# Mutating a minibinder on a helical face of enoyl-CoA hydratase

The binder covers a mostly helical surface of a bacterial enoyl-CoA hydratase. Leucine, alanine, phenylalanine and proline side chains form a nonpolar patch there, bordered by charged and polar residues. The binder is an 85-residue miniprotein that meets this surface mainly through helices 2 and 4.

Target sequence: MSEDKVELRREGSLGWIALNQPDRRNPLDRETAERVTEAFRTHFGDPDVRSVVVTGTGKAFCAGGDLRQMGNFSDMGTAAAFDWPEPIVELHRLMLRADKPIIAAVNGPAYAGGMGLAGMCDILLSVRGARFAMPEIKVGIFPMIIVAHLCRALPRKRLMEMMFTGEPMGAEEAHSLGFVNRLYDTPEDMTDGVKAYAEKFERVSPYAAKLGRRAFNLLADMPADQAIDAAQFLVMPFHLGEDIKEGAAAFLDGRDPAWFPRHDS

Starting binder sequence: MRELIRKLFRELNLLRKFIGEGFFDANSRKLAEFLQELLDPDIVQELYEEEIVNNKDPEKIPEEEAAQRFFDAFEELMRAYLRSQ

Folding the sequences together gives this model.
Amino acid sequence: MSEDKVELRREGSLGWIALNQPDRRNPLDRETAERVTEAFRTHFGDPDVRSVVVTGTGKAFCAGGDLRQMGNFSDMGTAAAFDWPEPIVELHRLMLRADKPIIAAVNGPAYAGGMGLAGMCDILLSVRGARFAMPEIKVGIFPMIIVAHLCRALPRKRLMEMMFTGEPMGAEEAHSLGFVNRLYDTPEDMTDGVKAYAEKFERVSPYAAKLGRRAFNLLADMPADQAIDAAQFLVMPFHLGEDIKEGAAAFLDGRDPAWFPRHDS
Amino acid sequence: MRELIRKLFRELNLLRKFIGEGFFDANSRKLAEFLQELLDPDIVQELYEEEIVNNKDPEKIPEEEAAQRFFDAFEELMRAYLRSQ
Repeated sequence: MSEDKVELRREGSLGWIALNQPDRRNPLDRETAERVTEAFRTHFGDPDVRSVVVTGTGKAFCAGGDLRQMGNFSDMGTAAAFDWPEPIVELHRLMLRADKPIIAAVNGPAYAGGMGLAGMCDILLSVRGARFAMPEIKVGIFPMIIVAHLCRALPRKRLMEMMFTGEPMGAEEAHSLGFVNRLYDTPEDMTDGVKAYAEKFERVSPYAAKLGRRAFNLLADMPADQAIDAAQFLVMPFHLGEDIKEGAAAFLDGRDPAWFPRHDS
Repeated sequence: MRELIRKLFRELNLLRKFIGEGFFDANSRKLAEFLQELLDPDIVQELYEEEIVNNKDPEKIPEEEAAQRFFDAFEELMRAYLRSQ
């Protein structure tokens, strides 16, 4: 079997997705985006998976979507140039509407589409040495797809500075701005951190996580007055779910809820 | 838009059997009033009458399935509304 550009595996309740072109710094090219999308679909459809983590192999998270690939439009027909970003757009749509928490484990440089991929995750864990950049301006273009969500994840002035200069931001600064949730000294420490988050998420009702994530993303897109009114109707499905009944019973009984992970003997 | 509103009321109506009648009546009216502020109020009222008021014996399905279908329909309608803005 030829090497897969994207590796996927399950570790307990955690679904791993690893970009697997370390010799090319893990570019998020068309084929890779399609395979990441399929890997997400596999994990989201697996009832044993409670959370999903995306990481890179080797020295970079995703930094190989280099300027040469962005400059290939002159070799494409007009229709192909319009369709070129479709797999990236589809990946972002899938992640936006996902039913499970998504963790980015940023093991090194995350540039352009790679910064976007990491920023689209719910939780971003990073080694201290990682860097984030949007270098598109250096070839006379501007980041577009990733801005749709990064504009909500970073302060406007810092984001504009990064986009207009193409210069990297270090992981410690990214943490100070709330873009990175936790910093780790080594990749091994970060792997332990990912597992610690997975343990937290497997103790959460899958029903509550699924509906809560979707409700949050919907409400966040609404004007505040409308969002408050809409929220009352989004609460109703939680009151009718099996997990709220079990959660209440477990709390009153002083026991763990049934959705906690099980181990067959 | 009209069919999305109809779908939402149909999925809401499936919850009638799991929510006390008073709670269902109050909440279905609140939802209709919320939609009337965002969408064509005459269409909303028409479909509320048709799918809720005049349809008091909806099909019986599992409670969690009914809750999920309502959530999905509400999300779909709201996203269509936001796109229209």

All structures here are models, and every effect on binding is predicted from them rather than measured.

At the start, binder helix 2 gathers K30, L31 and F34 around target F233. Helix 4 runs from target L240 and E242, past L234 and R214, to D221 and M222. Each variant is built on the template, the best design so far, and compared with it.

## E64Y

Binder E64, early in helix 4, rests against target Y207 and E242, close to the latter's negative charge. Replacing it with tyrosine is expected to hurt badly, so the template stays.

Y64 touches E242 but loses Y207. Removing a pairing of like charges looks attractive, yet any gain is apparently outweighed, perhaps because a rigid ring fits this site less well than a flexible glutamate.

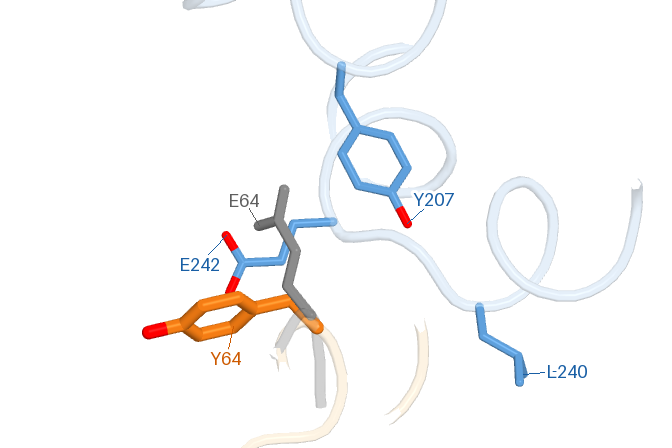
E64Y beside target Y207, L240 and E242, with the old side chain in gray, the new one in orange and target residues in blue. Throughout, dashed lines are the polar contacts of just the one model drawn; the discussion ignores those that don't recur across predictions.

## E64F

The same binder glutamate, lying against target Y207 and E242, now becomes phenylalanine. This too is expected to hurt greatly, and E64 is retained.

F64 keeps Y207 and loses E242, the reverse of tyrosine. Neither ring holds both neighbours, which suggests that the trouble goes beyond tyrosine's hydroxyl.

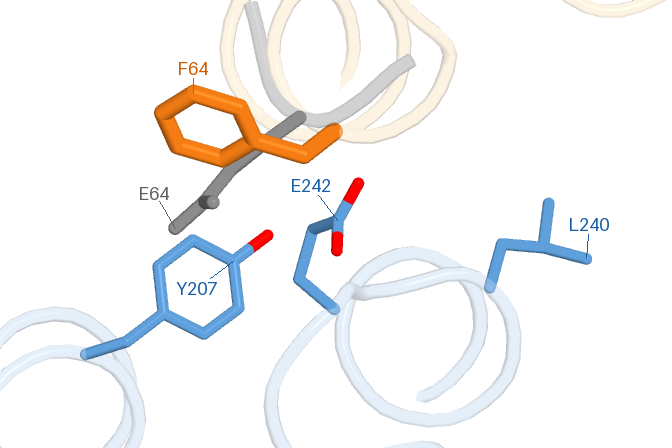
E64F with target Y207, L240 and E242.

## F71Y

Binder F71, in the middle of helix 4, sits in a pocket formed by target L211, R214, A215, L234 and P237. Tyrosine adds a hydroxyl to its ring. The mutation is expected to hurt and is set aside.

Y71 keeps those neighbours and adds hydrogen bonds to the backbone of L211 and A215. Elsewhere, binder E64 leaves target Y207, and binder R79 loses its salt bridge to target D221. The new bonds may not repay the cost of burying a polar group in a largely nonpolar pocket.

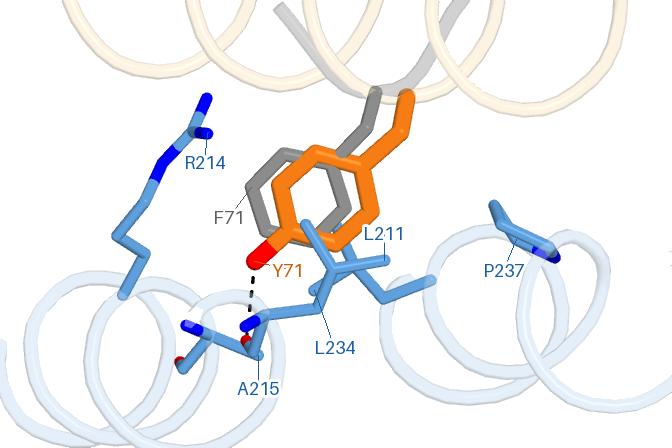
F71Y among target L211, R214, A215, L234 and P237.

## E63Q

On helix 4, binder E63 touches target L240 and forms a salt bridge with target K245. Glutamine has nearly the same shape without the charge. The swap is expected to help, and this variant becomes the template.

Q63 gives up the salt bridge, stays against L240 and hydrogen-bonds to its backbone. An amide can donate a hydrogen bond where a carboxylate cannot, which plausibly explains the gain. Binder E64, F70 and L82 also pick up target G241, M236 and D221, respectively.

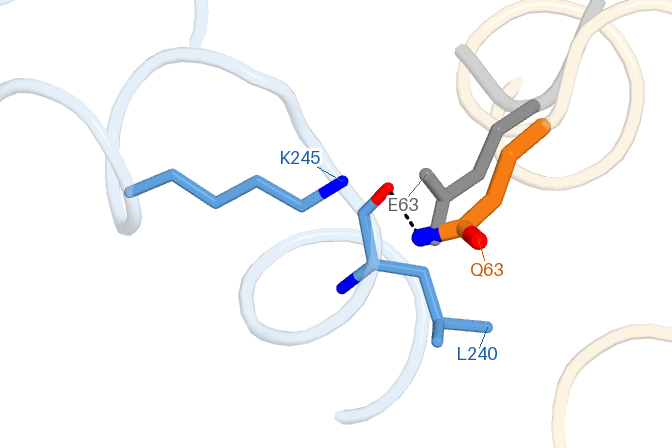
E63Q with target L240 and K245.

## F71L

Leucine replaces binder F71, whose ring spans target L211, R214, A215, L234 and P237. It is expected to hurt severely, so the phenylalanine stays.

Of that pocket, L71 reaches only L211. Being hydrophobic seems insufficient here: the smaller, branched side chain probably leaves empty space that the ring fills.

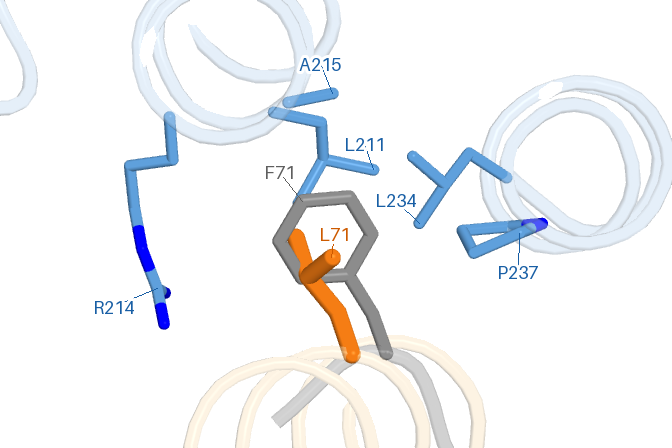
F71L among target L211, R214, A215, L234 and P237.

## L38S, E75R, R79K and L82A

This variant combines L38S on helix 2 with E75R, R79K and L82A on helix 4. In the template, binder L38 touches target Q226, E75 pairs with target R214, R79 lies on target L218 and pairs with D221, and L82 meets target D221 and M222. Together the mutations are expected to hurt greatly, and none is kept.

The binder cannot be placed reliably, so its new contacts are unknown. E75R would set a positive charge against R214, and both leucine replacements would remove packing, but their effects cannot be separated.

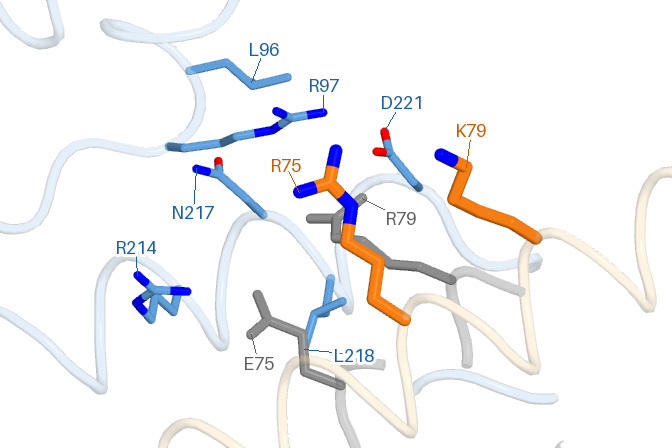
E75R and R79K with target residues including R97, R214, L218 and D221.

## L82D

Near the end of helix 4, binder L82 leans on target D221 and M222. Aspartate in its place is expected to hurt substantially, leaving the template unchanged.

D82 makes no lasting contact with the target. Binder R79 also loses its salt bridge to D221, and binder Y81 its hydrogen bond to target Q226. A carboxylate is probably repelled by D221 and is a poor partner for methionine; some new packing elsewhere does not appear to compensate.

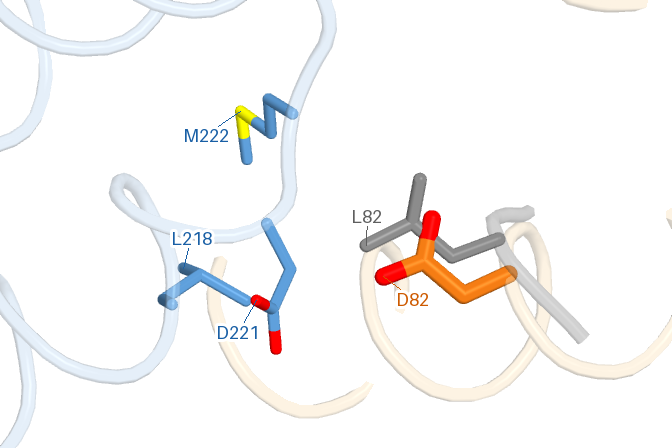
L82D with target L218, D221 and M222.

## L38K, F71I, R79K and L82V

Here binder L38, next to target Q226, becomes lysine, and the pocket residue F71 becomes isoleucine. R79K and L82V alter the side chains covering target L218, D221 and M222. The set is expected to hurt badly and is dropped.

No dependable arrangement of the complex emerges. Losing the ring at 71 is a reasonable suspect given F71L, although the other mutations may contribute.

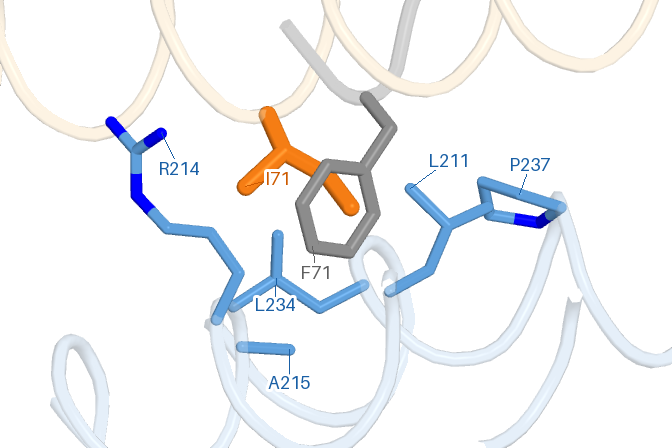
F71I among target L211, R214, A215, L234 and P237.

## K30L, L31F, E64V and F71M

K30L and L31F change binder residues that flank target F233. E64V replaces a glutamate that, in this template, touches target Y207, G241 and E242 and hydrogen-bonds to the E242 backbone. F71M replaces the pocket ring. In combination they are expected to hurt greatly, and the template stands.

L30 and F31 still meet F233. V64 keeps Y207 and E242 but loses G241 and the hydrogen bond, while M71 no longer reaches target R214 or A215. These losses point toward helix 4 without singling out a mutation.

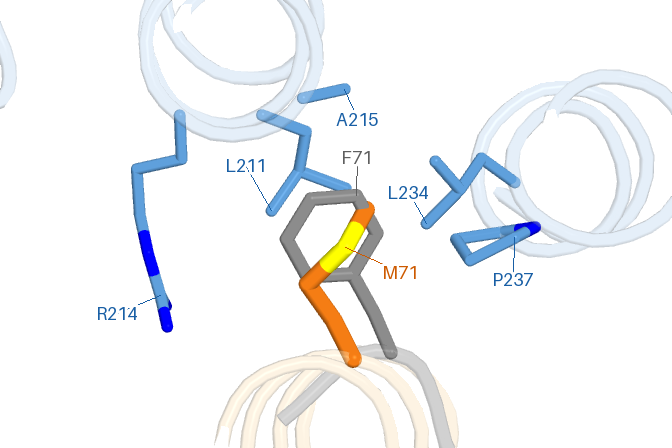
F71M among target L211, R214, A215, L234 and P237.

## K30R

Binder K30 on helix 2 lies against target F233, and arginine preserves its positive charge. The mutation is expected to make little difference, so K30 stays.

R30 keeps F233 and also reaches target Q232, while binder L15 and F70 lose touch with target M236. Either long side chain seems able to cover this side of the F233 ring.

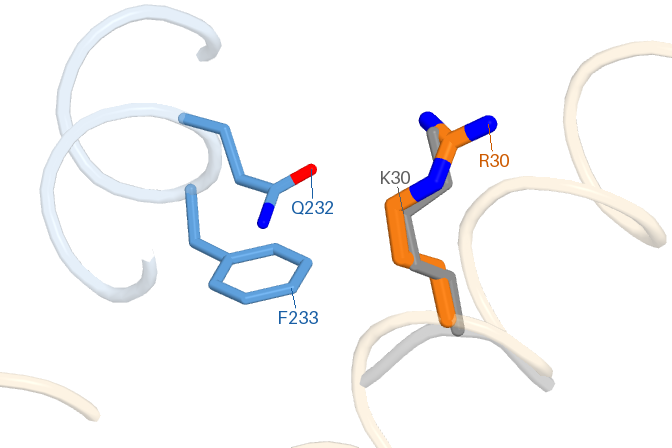
K30R with target Q232 and F233.

## F34N

Binder F34, also on helix 2, covers target D229, A230 and F233. Changing it to asparagine is expected to hurt severely, and the variant is discarded.

This mutation alone leaves the binder's position uncertain, so there are no new contacts to interpret. A small polar amide presumably cannot replace the broad nonpolar surface that the ring offers A230 and F233.

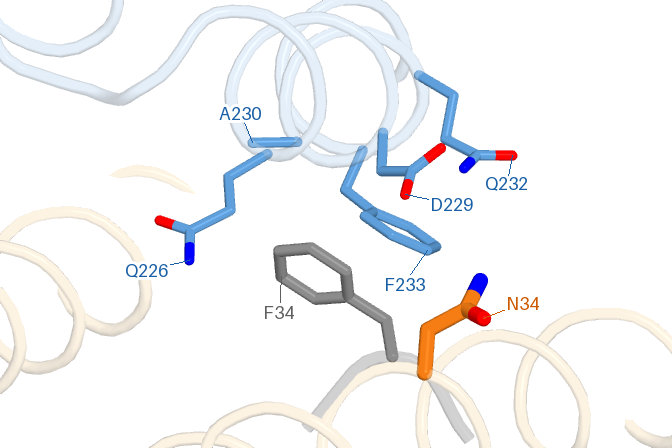
F34N laid onto the template's pose, with target Q226, D229, A230, Q232 and F233.

## N27F

Binder N27 on helix 2 only grazes target F233. Phenylalanine at this position is expected to help, and it joins Q63 in the template.

F27 settles against target F233 and M236. Binder F23 also gains M236, while binder L15 and F70 lose it. The likely benefit is that a larger hydrophobic side chain covers nonpolar surface that asparagine hardly uses.

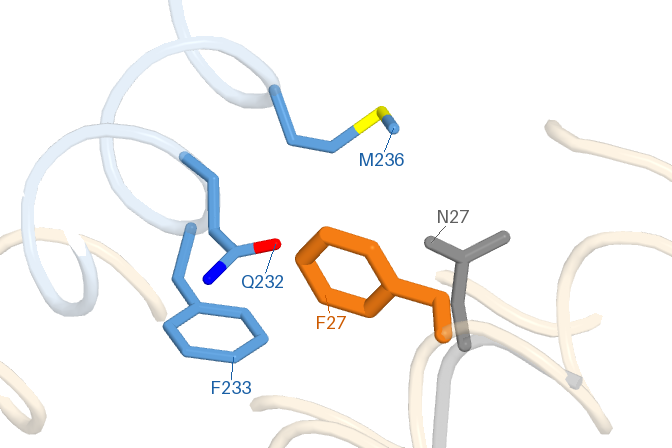
N27F with target Q232, F233 and M236.

## I19V, F23I, L31V and F74R

I19V shortens a binder loop residue touching target L240. On helix 2, F23I and L31V shrink the side chains against target M236 and F233, respectively. On helix 4, F74R replaces a ring surrounded by target L218, A230, F233 and L234. The combination is expected to hurt greatly and is not carried forward.

The complex has no trustworthy predicted geometry. Burying arginine's charge among nonpolar residues could be costly, as could trimming the other side chains, but this variant cannot distinguish the two.

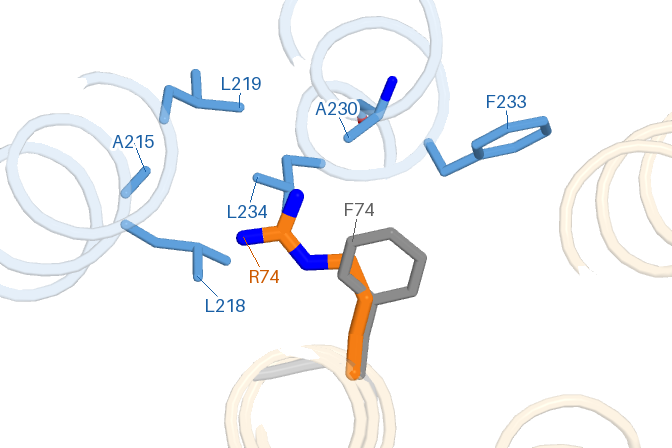
F74R laid onto the template's pose, with target residues including L218, A230, F233 and L234.

## F27I, E64R, L82K and R83K

F27I changes the binder ring on target F233 and M236, and E64R reverses the charge beside target Y207, G241 and E242. L82K replaces the leucine on target D221 and M222, while R83K keeps a positive charge near target R97. These mutations are expected to hurt badly, so the template holds.

The binder's placement is again too uncertain to read. Arginine at 64 and lysine at 82 might seem to complement the nearby target acids, but any attraction may be outweighed by lost packing and hydrogen bonding. The individual effects remain unknown.

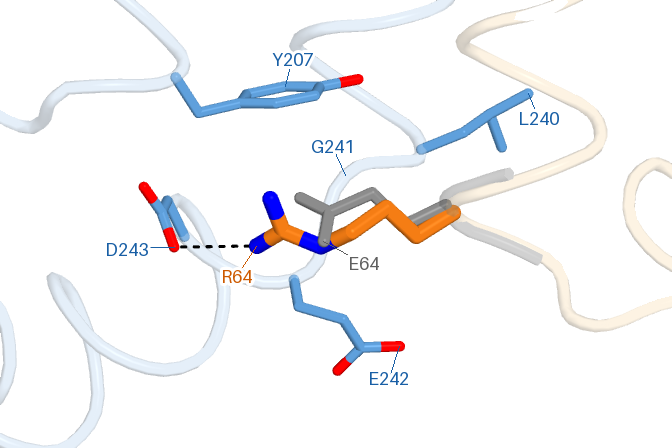
E64R with target Y207, L240, G241, E242 and D243.

## F23Y, N55S, Q68I and F70Y

F23Y and F70Y add hydroxyls to binder rings that touch target M236 and P237, respectively. N55S changes a loop residue with no stable target contact. Q68I replaces a helix 4 residue that rests on target Y207 and hydrogen-bonds to target K210. As a group they are expected to help, and all enter the template.

Y70 keeps P237, adds M236 and hydrogen-bonds to the backbone of target F233. I68 retains Y207 without the bond to K210. Y23 only brushes M236, which binder L15 now regains, and S55 still has no steady partner on the target. The added contacts of Y70 are a plausible source of the gain, but no variant tests F70Y alone.

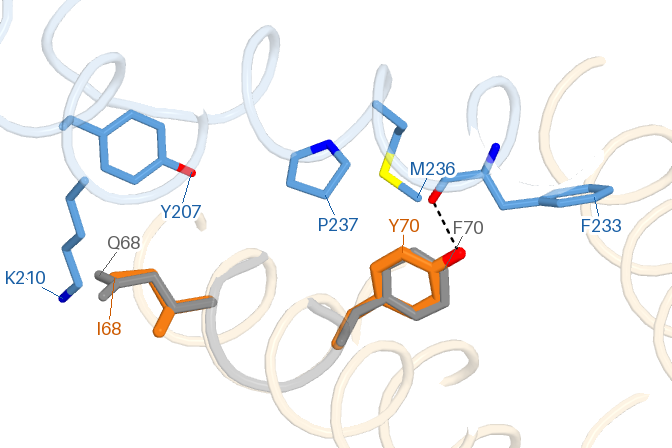
F70Y and Q68I with target Y207, K210, F233, M236 and P237.

## The resulting design

The best design carries F23Y, N27F, N55S, E63Q, Q68I and F70Y. Together these mutations are expected to help greatly relative to the start, and the interface is predicted with confidence.

Final binder sequence: MRELIRKLFRELNLLRKFIGEGYFDAFSRKLAEFLQELLDPDIVQELYEEEIVNSKDPEKIPQEEAAIRYFDAFEELMRAYLRSQ

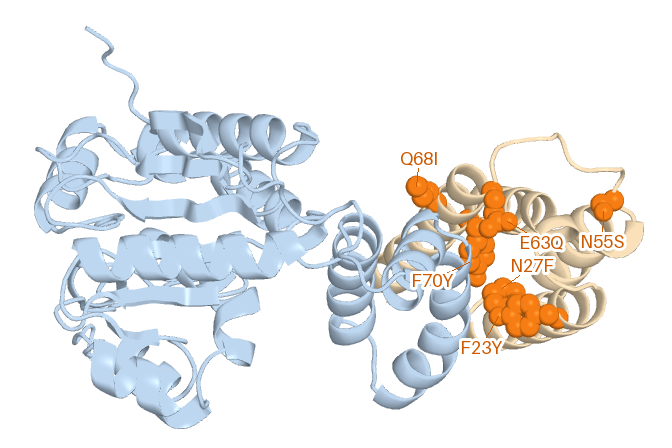
The whole final complex, with the target in pale blue, the binder in pale orange and side chains that differ from the start as orange spheres.

## What this target wants from a binder

The predictions favor an aromatic core: binder F71 in the pocket around target L211, L234 and P237, and binder F34 over target A230 and F233. Binder F74 sits in the same core, though it is changed only alongside other residues. Phenylalanine at binder position 27 usefully extends the cover over target F233 and M236.

Around that core, the favored design reaches the target's backbone, with binder Q63 bonding to L240, E64 to E242 and Y70 to F233. It also keeps binder L82 against target M222, binder D72 and E75 paired with target R214, and binder R79 paired with target D221. These salt bridges are not tested individually.

The predictions argue against smaller side chains or a hydroxyl at 71, a small polar residue at 34, aromatic rings at 64 and aspartate at 82. An extra hydrogen bond or the removal of like charges appears worthwhile only when the new side chain also suits the shape and polarity of its site.